Mutations in a minibinder against a bacterial gamma-glutamylcyclotransferase

Target gamma-glutamylcyclotransferase: MHDAFHLFTYGSLRSGAAPARSLLRPCHRVGDGVVRGTLYDVGEYPALLLSGDDAVRGEIWRCPAGRLRELDRYEGVAEGLFRRAAVVVDGLACWVYVAGPRLGPRLVPEARVG

Starting binder, 72 residues: SLKEAIKEAERIVRILAQIEDAKIIVKILKKMIEVVKKSDSPEAKLKLKILEEVHKMYEEMVKELEEEAKNQ

Predicted complex (target, then binder):
């Protein structure tokens, strides 16, 4: 297992969100980036699909490997809320949390954000 | 309760589906890596480095999900 990983954040884990700041405390912000996809507003937070070609702005973080389980728990991966997928941002392989199967019914055209 | 049992079964099925999806991605990445290895260009070497890193990421995900499924 690698001792660290990169994470692309575009929602509640972006800098400035108080509850998410403790989860990223051992992480270092690397910079900003863009992924291509489609962003949806599902009421409480945004949800990303990697299909589509909209520019989705976010932040890149470098995190210790042990943080990954806690991030999965926060994102509700086991409950099917979000799931982890790989993206490449400016040549850097990152994990990103995308909409999971439970959010599928909410990903209607009216919920699309930019 | 019966509602809790149904939710747990749905969770297990979702984990199994995620394992299968990740295994498919691992297989595709292995094939792409073998193709890219045939070229010596600087572009191919960069692609290979990135693809190998992503391949490791998904291999780790499969292991994590399989462990989670066993703990259910």
């Amino acid at each position: 297992m690698h001792d660290a990983f990169h994470l692309f954040t575009y929602g509640s884990l972006r800098s400035g969100a108080a509850p998410a700041r403790s989860l990223l405390r051992p992480c270092h912000r690397v910079g900003d980036g863009v992924v291509r996809g489609t962003l949806y507003d599902v009421g409480e937070y945004p949800a990303l699909l990697l299909s589509g070609d909209d520019a989705v702005r976010g932040e890149i973080w470098r995190c210790p490997a042990g943080r990954l389980r806690e991030l999965d728990r926060y994102e509700g991966v086991a409950e099917g809320l979000f799931r982890r997928a790989a993206v490449v941002v400016d040549g850097l392989a990152c994990w990103v949390y995308v909409a999971g199967p439970r959010l599928g019914p909410r990903l209607v055209p009216e919920a699309r954000v930019g | 309760s019966l509602k809790e049992a149904i939710k747990e079964a749905e969770r297990i099925v979702r984990i199994l589906a995620q394992i299968e999806d990740a295994k498919i991605i691992v297989k595709i990445l292995k094939k792409m890596i073998e193709v890219v290895k045939k070229s010596d260009s600087p572009e191919a070497k960069l692609k290979l480095k990135i693809l190998e890193e992503v391949h490791k990421m998904y291999e780790e995900m499969v292991k994590e999900l399989e462990e989670e499924a066993k703990n259910q």

The site centred on two target strands, Arg83 to Val89 and Ala93 to Trp95. Binder helix 3 covered their largely nonpolar face with Ile50, Met57, Tyr58 and Met61, while helix 1 reached target Ala78 and Glu79. All structures and binding outcomes described here were computed, not measured. Each mutant was made from the best binder so far, termed the template.

(1) Judged against the starting template, Lys56Ser conferred greatly diminished predicted binding. Lys56, on helix 3, had only grazed target His2, yet the mutant could not be placed reliably on the target. So slight a contact did not explain the loss.

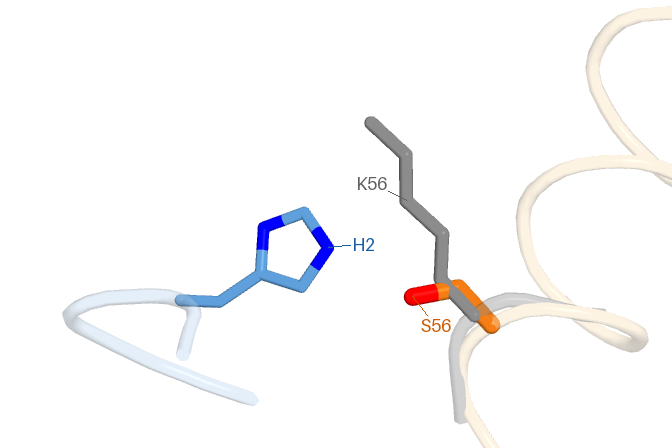
Lys56Ser overlaid on the template pose near target His2, with the old side chain gray, the new one orange and target residues blue. In every panel, a dashed line is a polar contact in that particular model; the text follows the consensus of the predictions, so the two can differ.

(2) After Val54Glu and Lys56His, the binder was predicted to bind far more loosely. Val54 had lightly touched target Ala86, Val88 and Ala93, and no dependable pose remained. A carboxylate may have been costly on that nonpolar patch, but its effect could not be separated from the loss of Lys56.

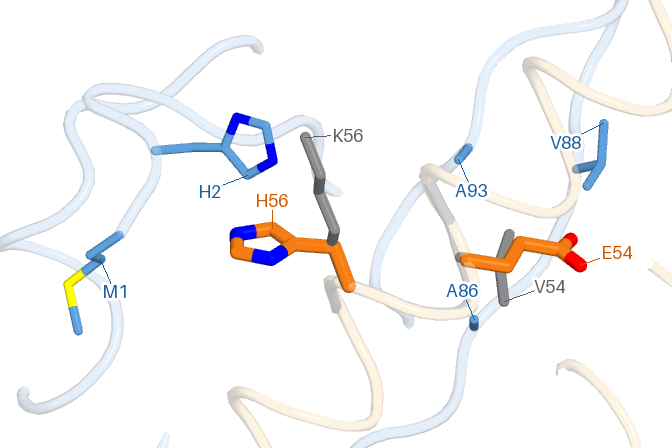
Val54Glu and Lys56His on the template pose, with target His2, Ala86, Val88 and Ala93.

(3) For the Ile50His mutant, computed affinity fell steeply relative to the template. Ile50 had rested against target Val88 and Gly91, whereas the mutant had no well-defined placement. A polar imidazole ring was probably a poor substitute for an aliphatic group beside valine.

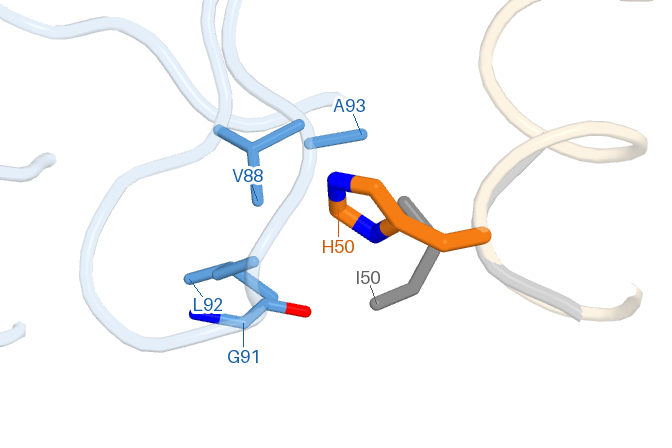
Ile50His on the template pose, with target Val88, Gly91, Leu92 and Ala93.

(4) Compared with the template, Tyr58Lys gave much weaker modelled binding. Tyr58 had lain against target Ala86 and Trp95 and hydrogen-bonded to the Ala86 backbone. With lysine the pose became uncertain, plausibly because a flexible, charged chain offered neither a flat ring nor a firmly positioned hydroxyl.

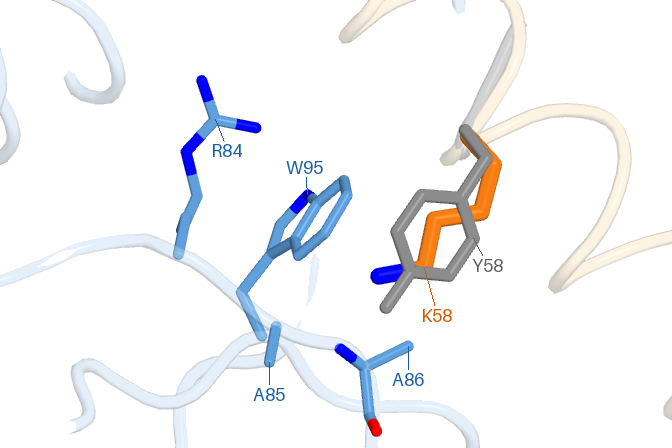
Tyr58Lys on the template pose, with target Arg84, Ala85, Ala86 and Trp95.

(5) After Arg14Asn and Glu67Asp, the binder was expected to bind much more tightly, and this mutant became the template. On helix 1, Arg14 had leaned on target Glu79 and hydrogen-bonded to its backbone; Asn14 bonded instead to the backbone of target Val77 and Ala78. Binder position 67 made no lasting contact in either form. The short amide may have suited this stretch of backbone, although neither mutation was tested alone.

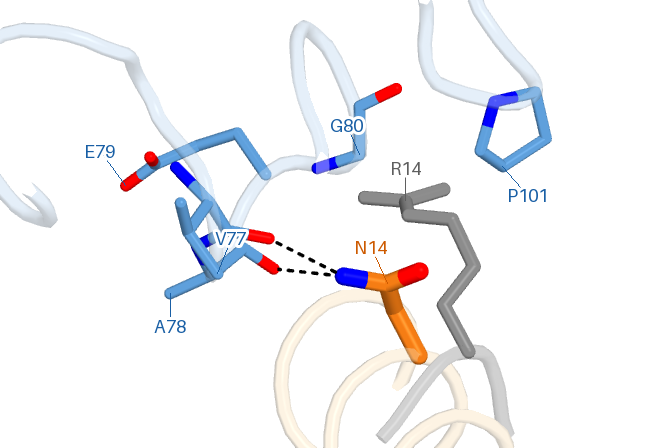
Arg14Asn with target Val77, Ala78 and Glu79.

(6) For Tyr58Glu, predicted affinity dropped far below that of the new template. The mutation removed the ring that had met target Ala86 and Trp95, and no reliable complex emerged. Both charges had now fared badly here, suggesting a need for tyrosine's packing and hydrogen bond.

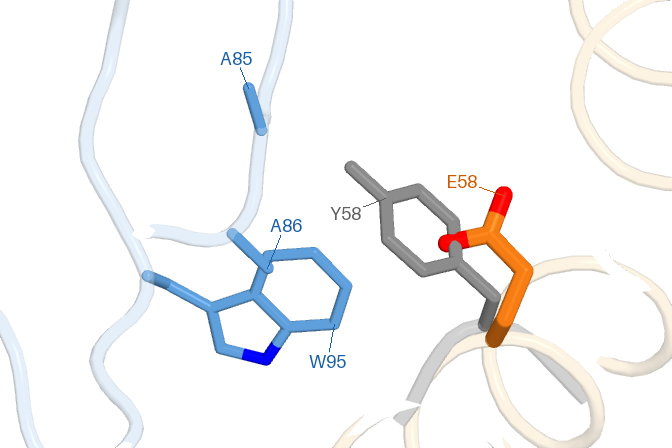
Tyr58Glu on the template pose, with target Ala85, Ala86 and Trp95.

(7) Judged against the template, Met61Tyr conferred diminished predicted binding. Both side chains sat against target Arg84 and Trp95, so the contacts did not account for the difference. Flexible methionine may have fitted these large neighbours better than a rigid ring.

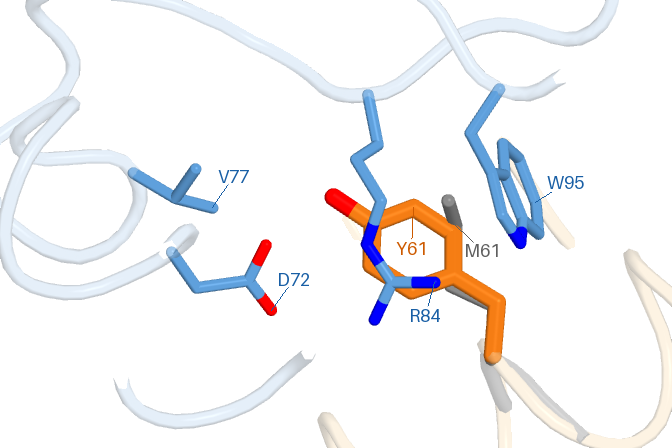
Met61Tyr with target Asp72, Val77, Arg84 and Trp95.

(8) With Glu53Asn and Glu64Gln, the binder was modelled as binding far more loosely. Asn53 only brushed target Ala93, against which Glu53 had packed. Glu64 had formed a salt bridge with target Arg84, close to the like charge of target Asp72; Gln64 hydrogen-bonded to both and touched target Arg69. These neutral contacts apparently did not make up for the lost ion pair, the reduced packing, or both.

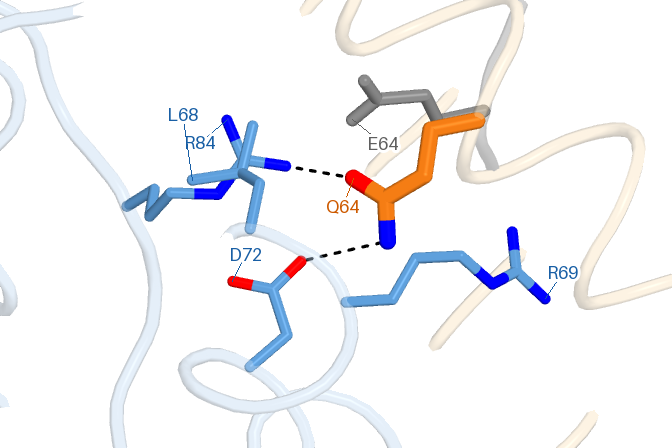
Glu64Gln with target Arg69, Asp72 and Arg84.

(9) For the mutant carrying Glu53Lys and Tyr58Leu, computed affinity fell sharply. The binder adopted a different pose, in which Lys53 lost the contact with target Ala93 and Leu58 merely skimmed target Ala86 and Ala93. The hydrogen bond from position 58 was gone, as was its contact with target Trp95. Hydrophobicity alone may have been insufficient there, though the charge reversal could also have contributed.

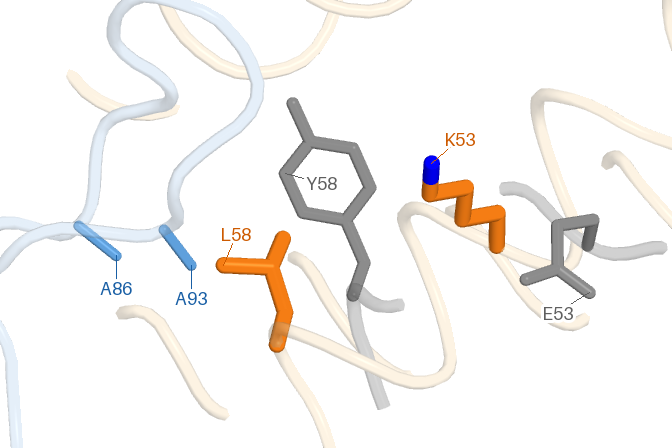
Glu53Lys and Tyr58Leu with target Ala86 and Ala93, the template overlaid on the mutant pose.

(10) Relative to the template, Asn14Ser with Glu64Arg greatly weakened predicted binding. No trustworthy pose was obtained. Serine may have been too short to keep the hydrogen bonds to target Val77 and Ala78, and arginine would have set a positive charge beside target Arg84, in place of the salt bridge. Either mutation could have been responsible.

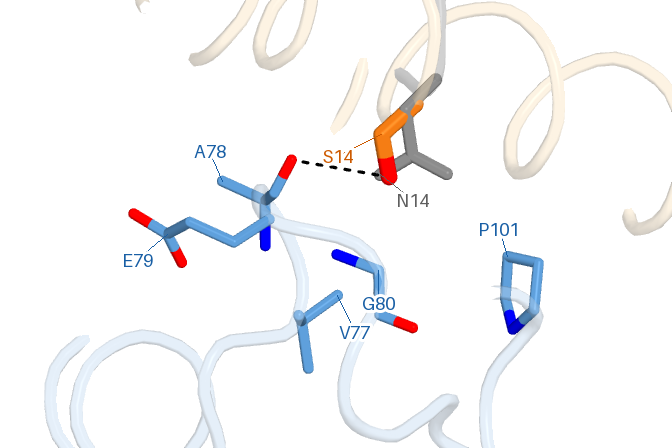
Asn14Ser with target Val77, Ala78 and Glu79.

(11) After Glu34Lys, the binder was expected to bind much more loosely. Glu34, on helix 2, had made no persistent target contact, yet the mutant's placement became uncertain. The contacts offered no explanation; an effect on the binder's fold or overall charge was possible.

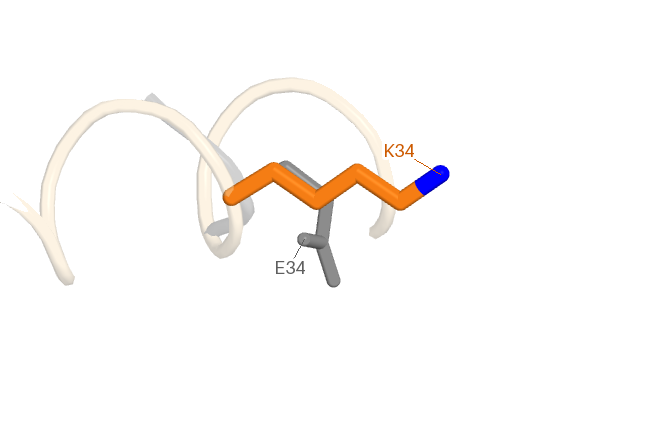
Glu34Lys on the template pose, with no target residue near enough to draw.

(12) For Ile50Thr, modelled affinity fell relative to the template. Threonine kept the contact with target Val88. It shares isoleucine's branching but is smaller and more polar, so it probably buried less nonpolar surface, in keeping with the preference suggested by Ile50His.

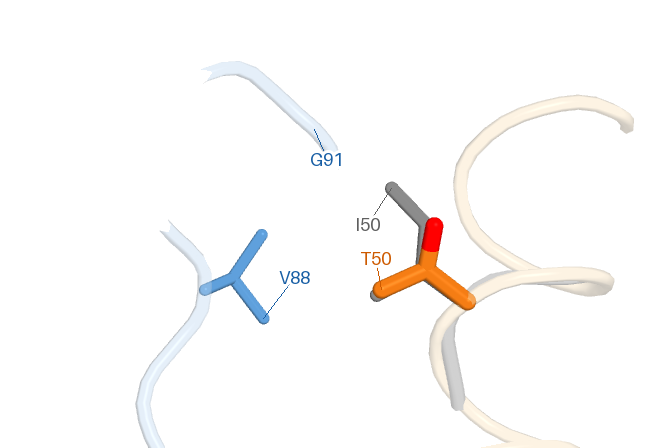
Ile50Thr with target Val88 and Gly91.

(13) Judged against the template, Lys56Arg conferred essentially no change in predicted binding and was not retained. Arginine made fuller contact with target His2 than lysine had, without evident benefit. Taken with the serine and histidine mutants, this suggested that length or positive charge mattered at position 56.

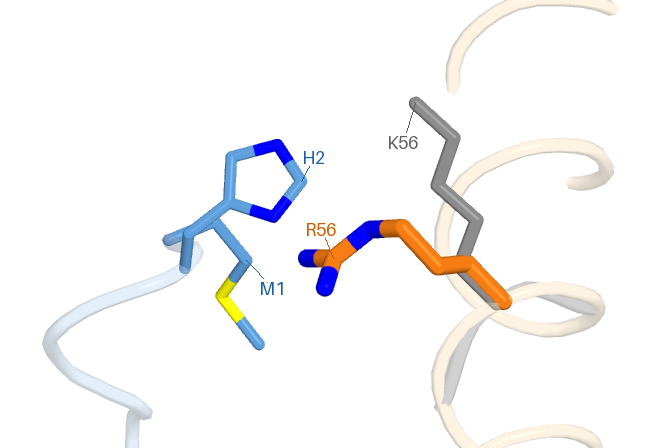
Lys56Arg with target Met1 and His2.

(14) After Ile15Tyr, the binder was predicted to bind far more tightly, and the mutant became the template. Ile15 had rested on target Ala78, but Tyr15 had no stable target partner. The pose shifted: binder Asn14 and Gln18 gave up their hydrogen bonds to the target Val77–Ala78 backbone, while binder Glu10 gained contact with target Val88, and binder Val13 with target Val87 and Val88. The benefit thus seemed indirect, with the bulkier residue perhaps favoring a placement of helix 1 along the strand.

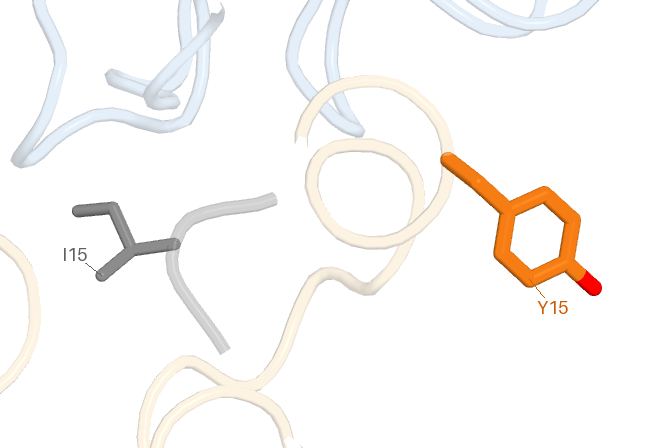
Ile15Tyr, the template overlaid on the mutant pose, with no target residue near enough to draw.

(15) For Glu10Lys, computed affinity fell far below that of the new template. Despite the nearby negative charge of target Asp90, Glu10 had packed against target Val88 and hydrogen-bonded to the backbone of target Asp90 and Gly91. Lys10 held none of these contacts, and helix 1 slid from target Val87 and Val88 back toward Val77 and Ala78. The carboxylate had probably anchored the helix by accepting hydrogen bonds, which a lysine side chain cannot do.

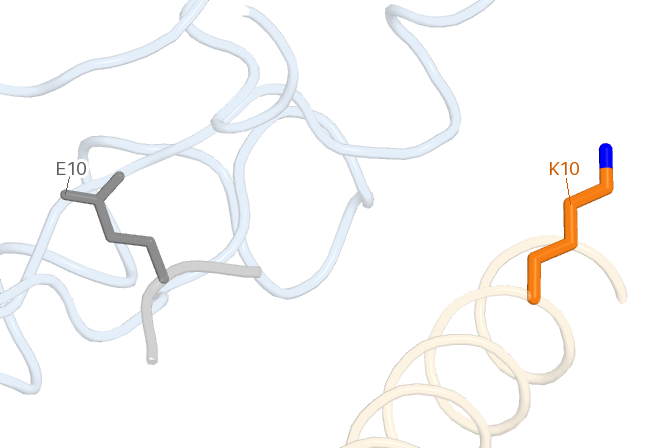
Glu10Lys, the template overlaid on the mutant pose, with no target residue near enough to draw.

(16) Compared with the template, Ile6Lys with Asn14Ile left predicted binding about level, and neither was kept. Ile6 had scarcely reached target Gly91, whereas Lys6 lay against it and formed a salt bridge with target Asp90. Ile14 lost asparagine's packing against target Val87 and hydrogen bond to the Val88 backbone, only grazing target Arg36 and Leu50. Binder Val13 and Met57 gained contacts with target Ala86 and Cys94, respectively, while binder Ile19 lost its backbone hydrogen bond to target Arg83. Gains and losses may have cancelled.

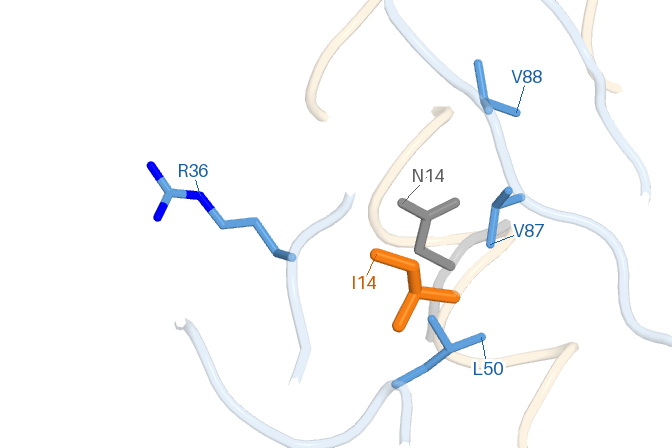
Asn14Ile with target Arg36, Leu50, Val87 and Val88.

(17) After Ile6Ala and Met57Asp, the binder was expected to bind much more loosely. It could not be positioned with confidence. Ile6 had been marginal to the interface, whereas Met57 had pressed against target Trp95. A short, charged side chain beside that indole seemed the likelier cause, but was not tested alone.

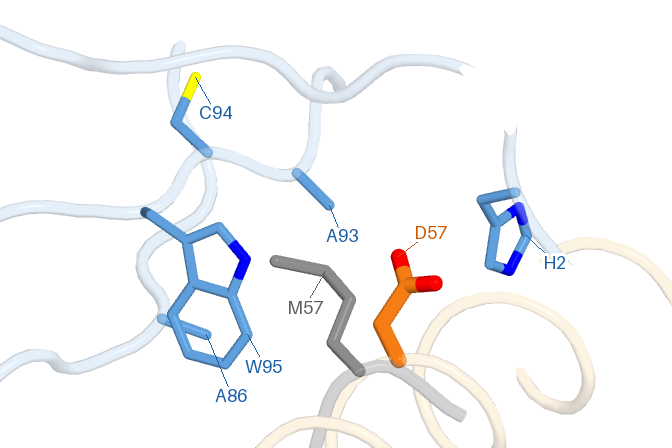
Met57Asp on the template pose, with target Ala93, Cys94 and Trp95.

The best design overall was mutant 14, which carried Arg14Asn, Ile15Tyr and Glu67Asp. It was predicted to bind far better than the starting binder, through a confidently modelled interface.

Final binder: SLKEAIKEAERIVNYLAQIEDAKIIVKILKKMIEVVKKSDSPEAKLKLKILEEVHKMYEEMVKELEDEAKNQ

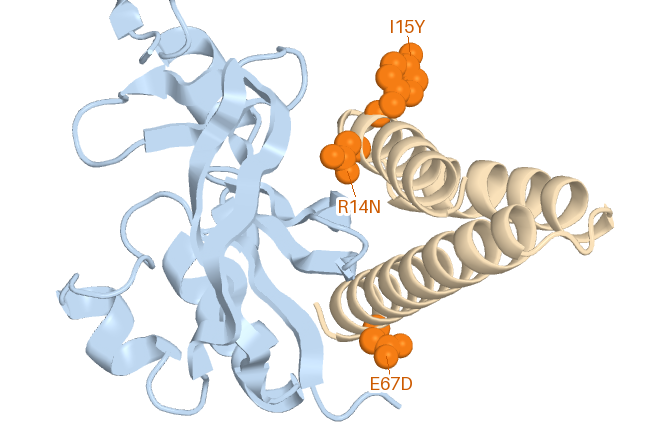
The final complex, with the target pale blue, the binder pale orange and the side chains changed from the start as orange spheres.

For this target, the predictions favored a nonpolar face on binder helix 3: aliphatic Ile50 against target Val88, flexible Met57 and Met61 against target Trp95, and Tyr58 supplying both an aromatic ring and a hydrogen bond to the target Ala86 backbone. At the edges they favored a long, basic residue at binder position 56 and, on evidence from double mutants only, glutamates at 53 and 64, facing target Ala93 and Arg84.

On binder helix 1, they favored a hydrogen-bond acceptor, Glu10, at the target Asp90–Gly91 backbone, nonpolar Val13 against target Val87 and Val88, and tyrosine at 15, apparently for its effect on the pose. Binder Asn14 bonded to the same strand, although it was replaceable when Ile6Lys accompanied the change. Binder residues 17 to 20 completed the interface at target Arg83, Leu50 and Ser51. The predictions disfavored polar or charged replacements within the nonpolar face, tyrosine at 61, serine at 56, and lysine in place of Glu10 or Glu34, even though the latter lay outside the interface.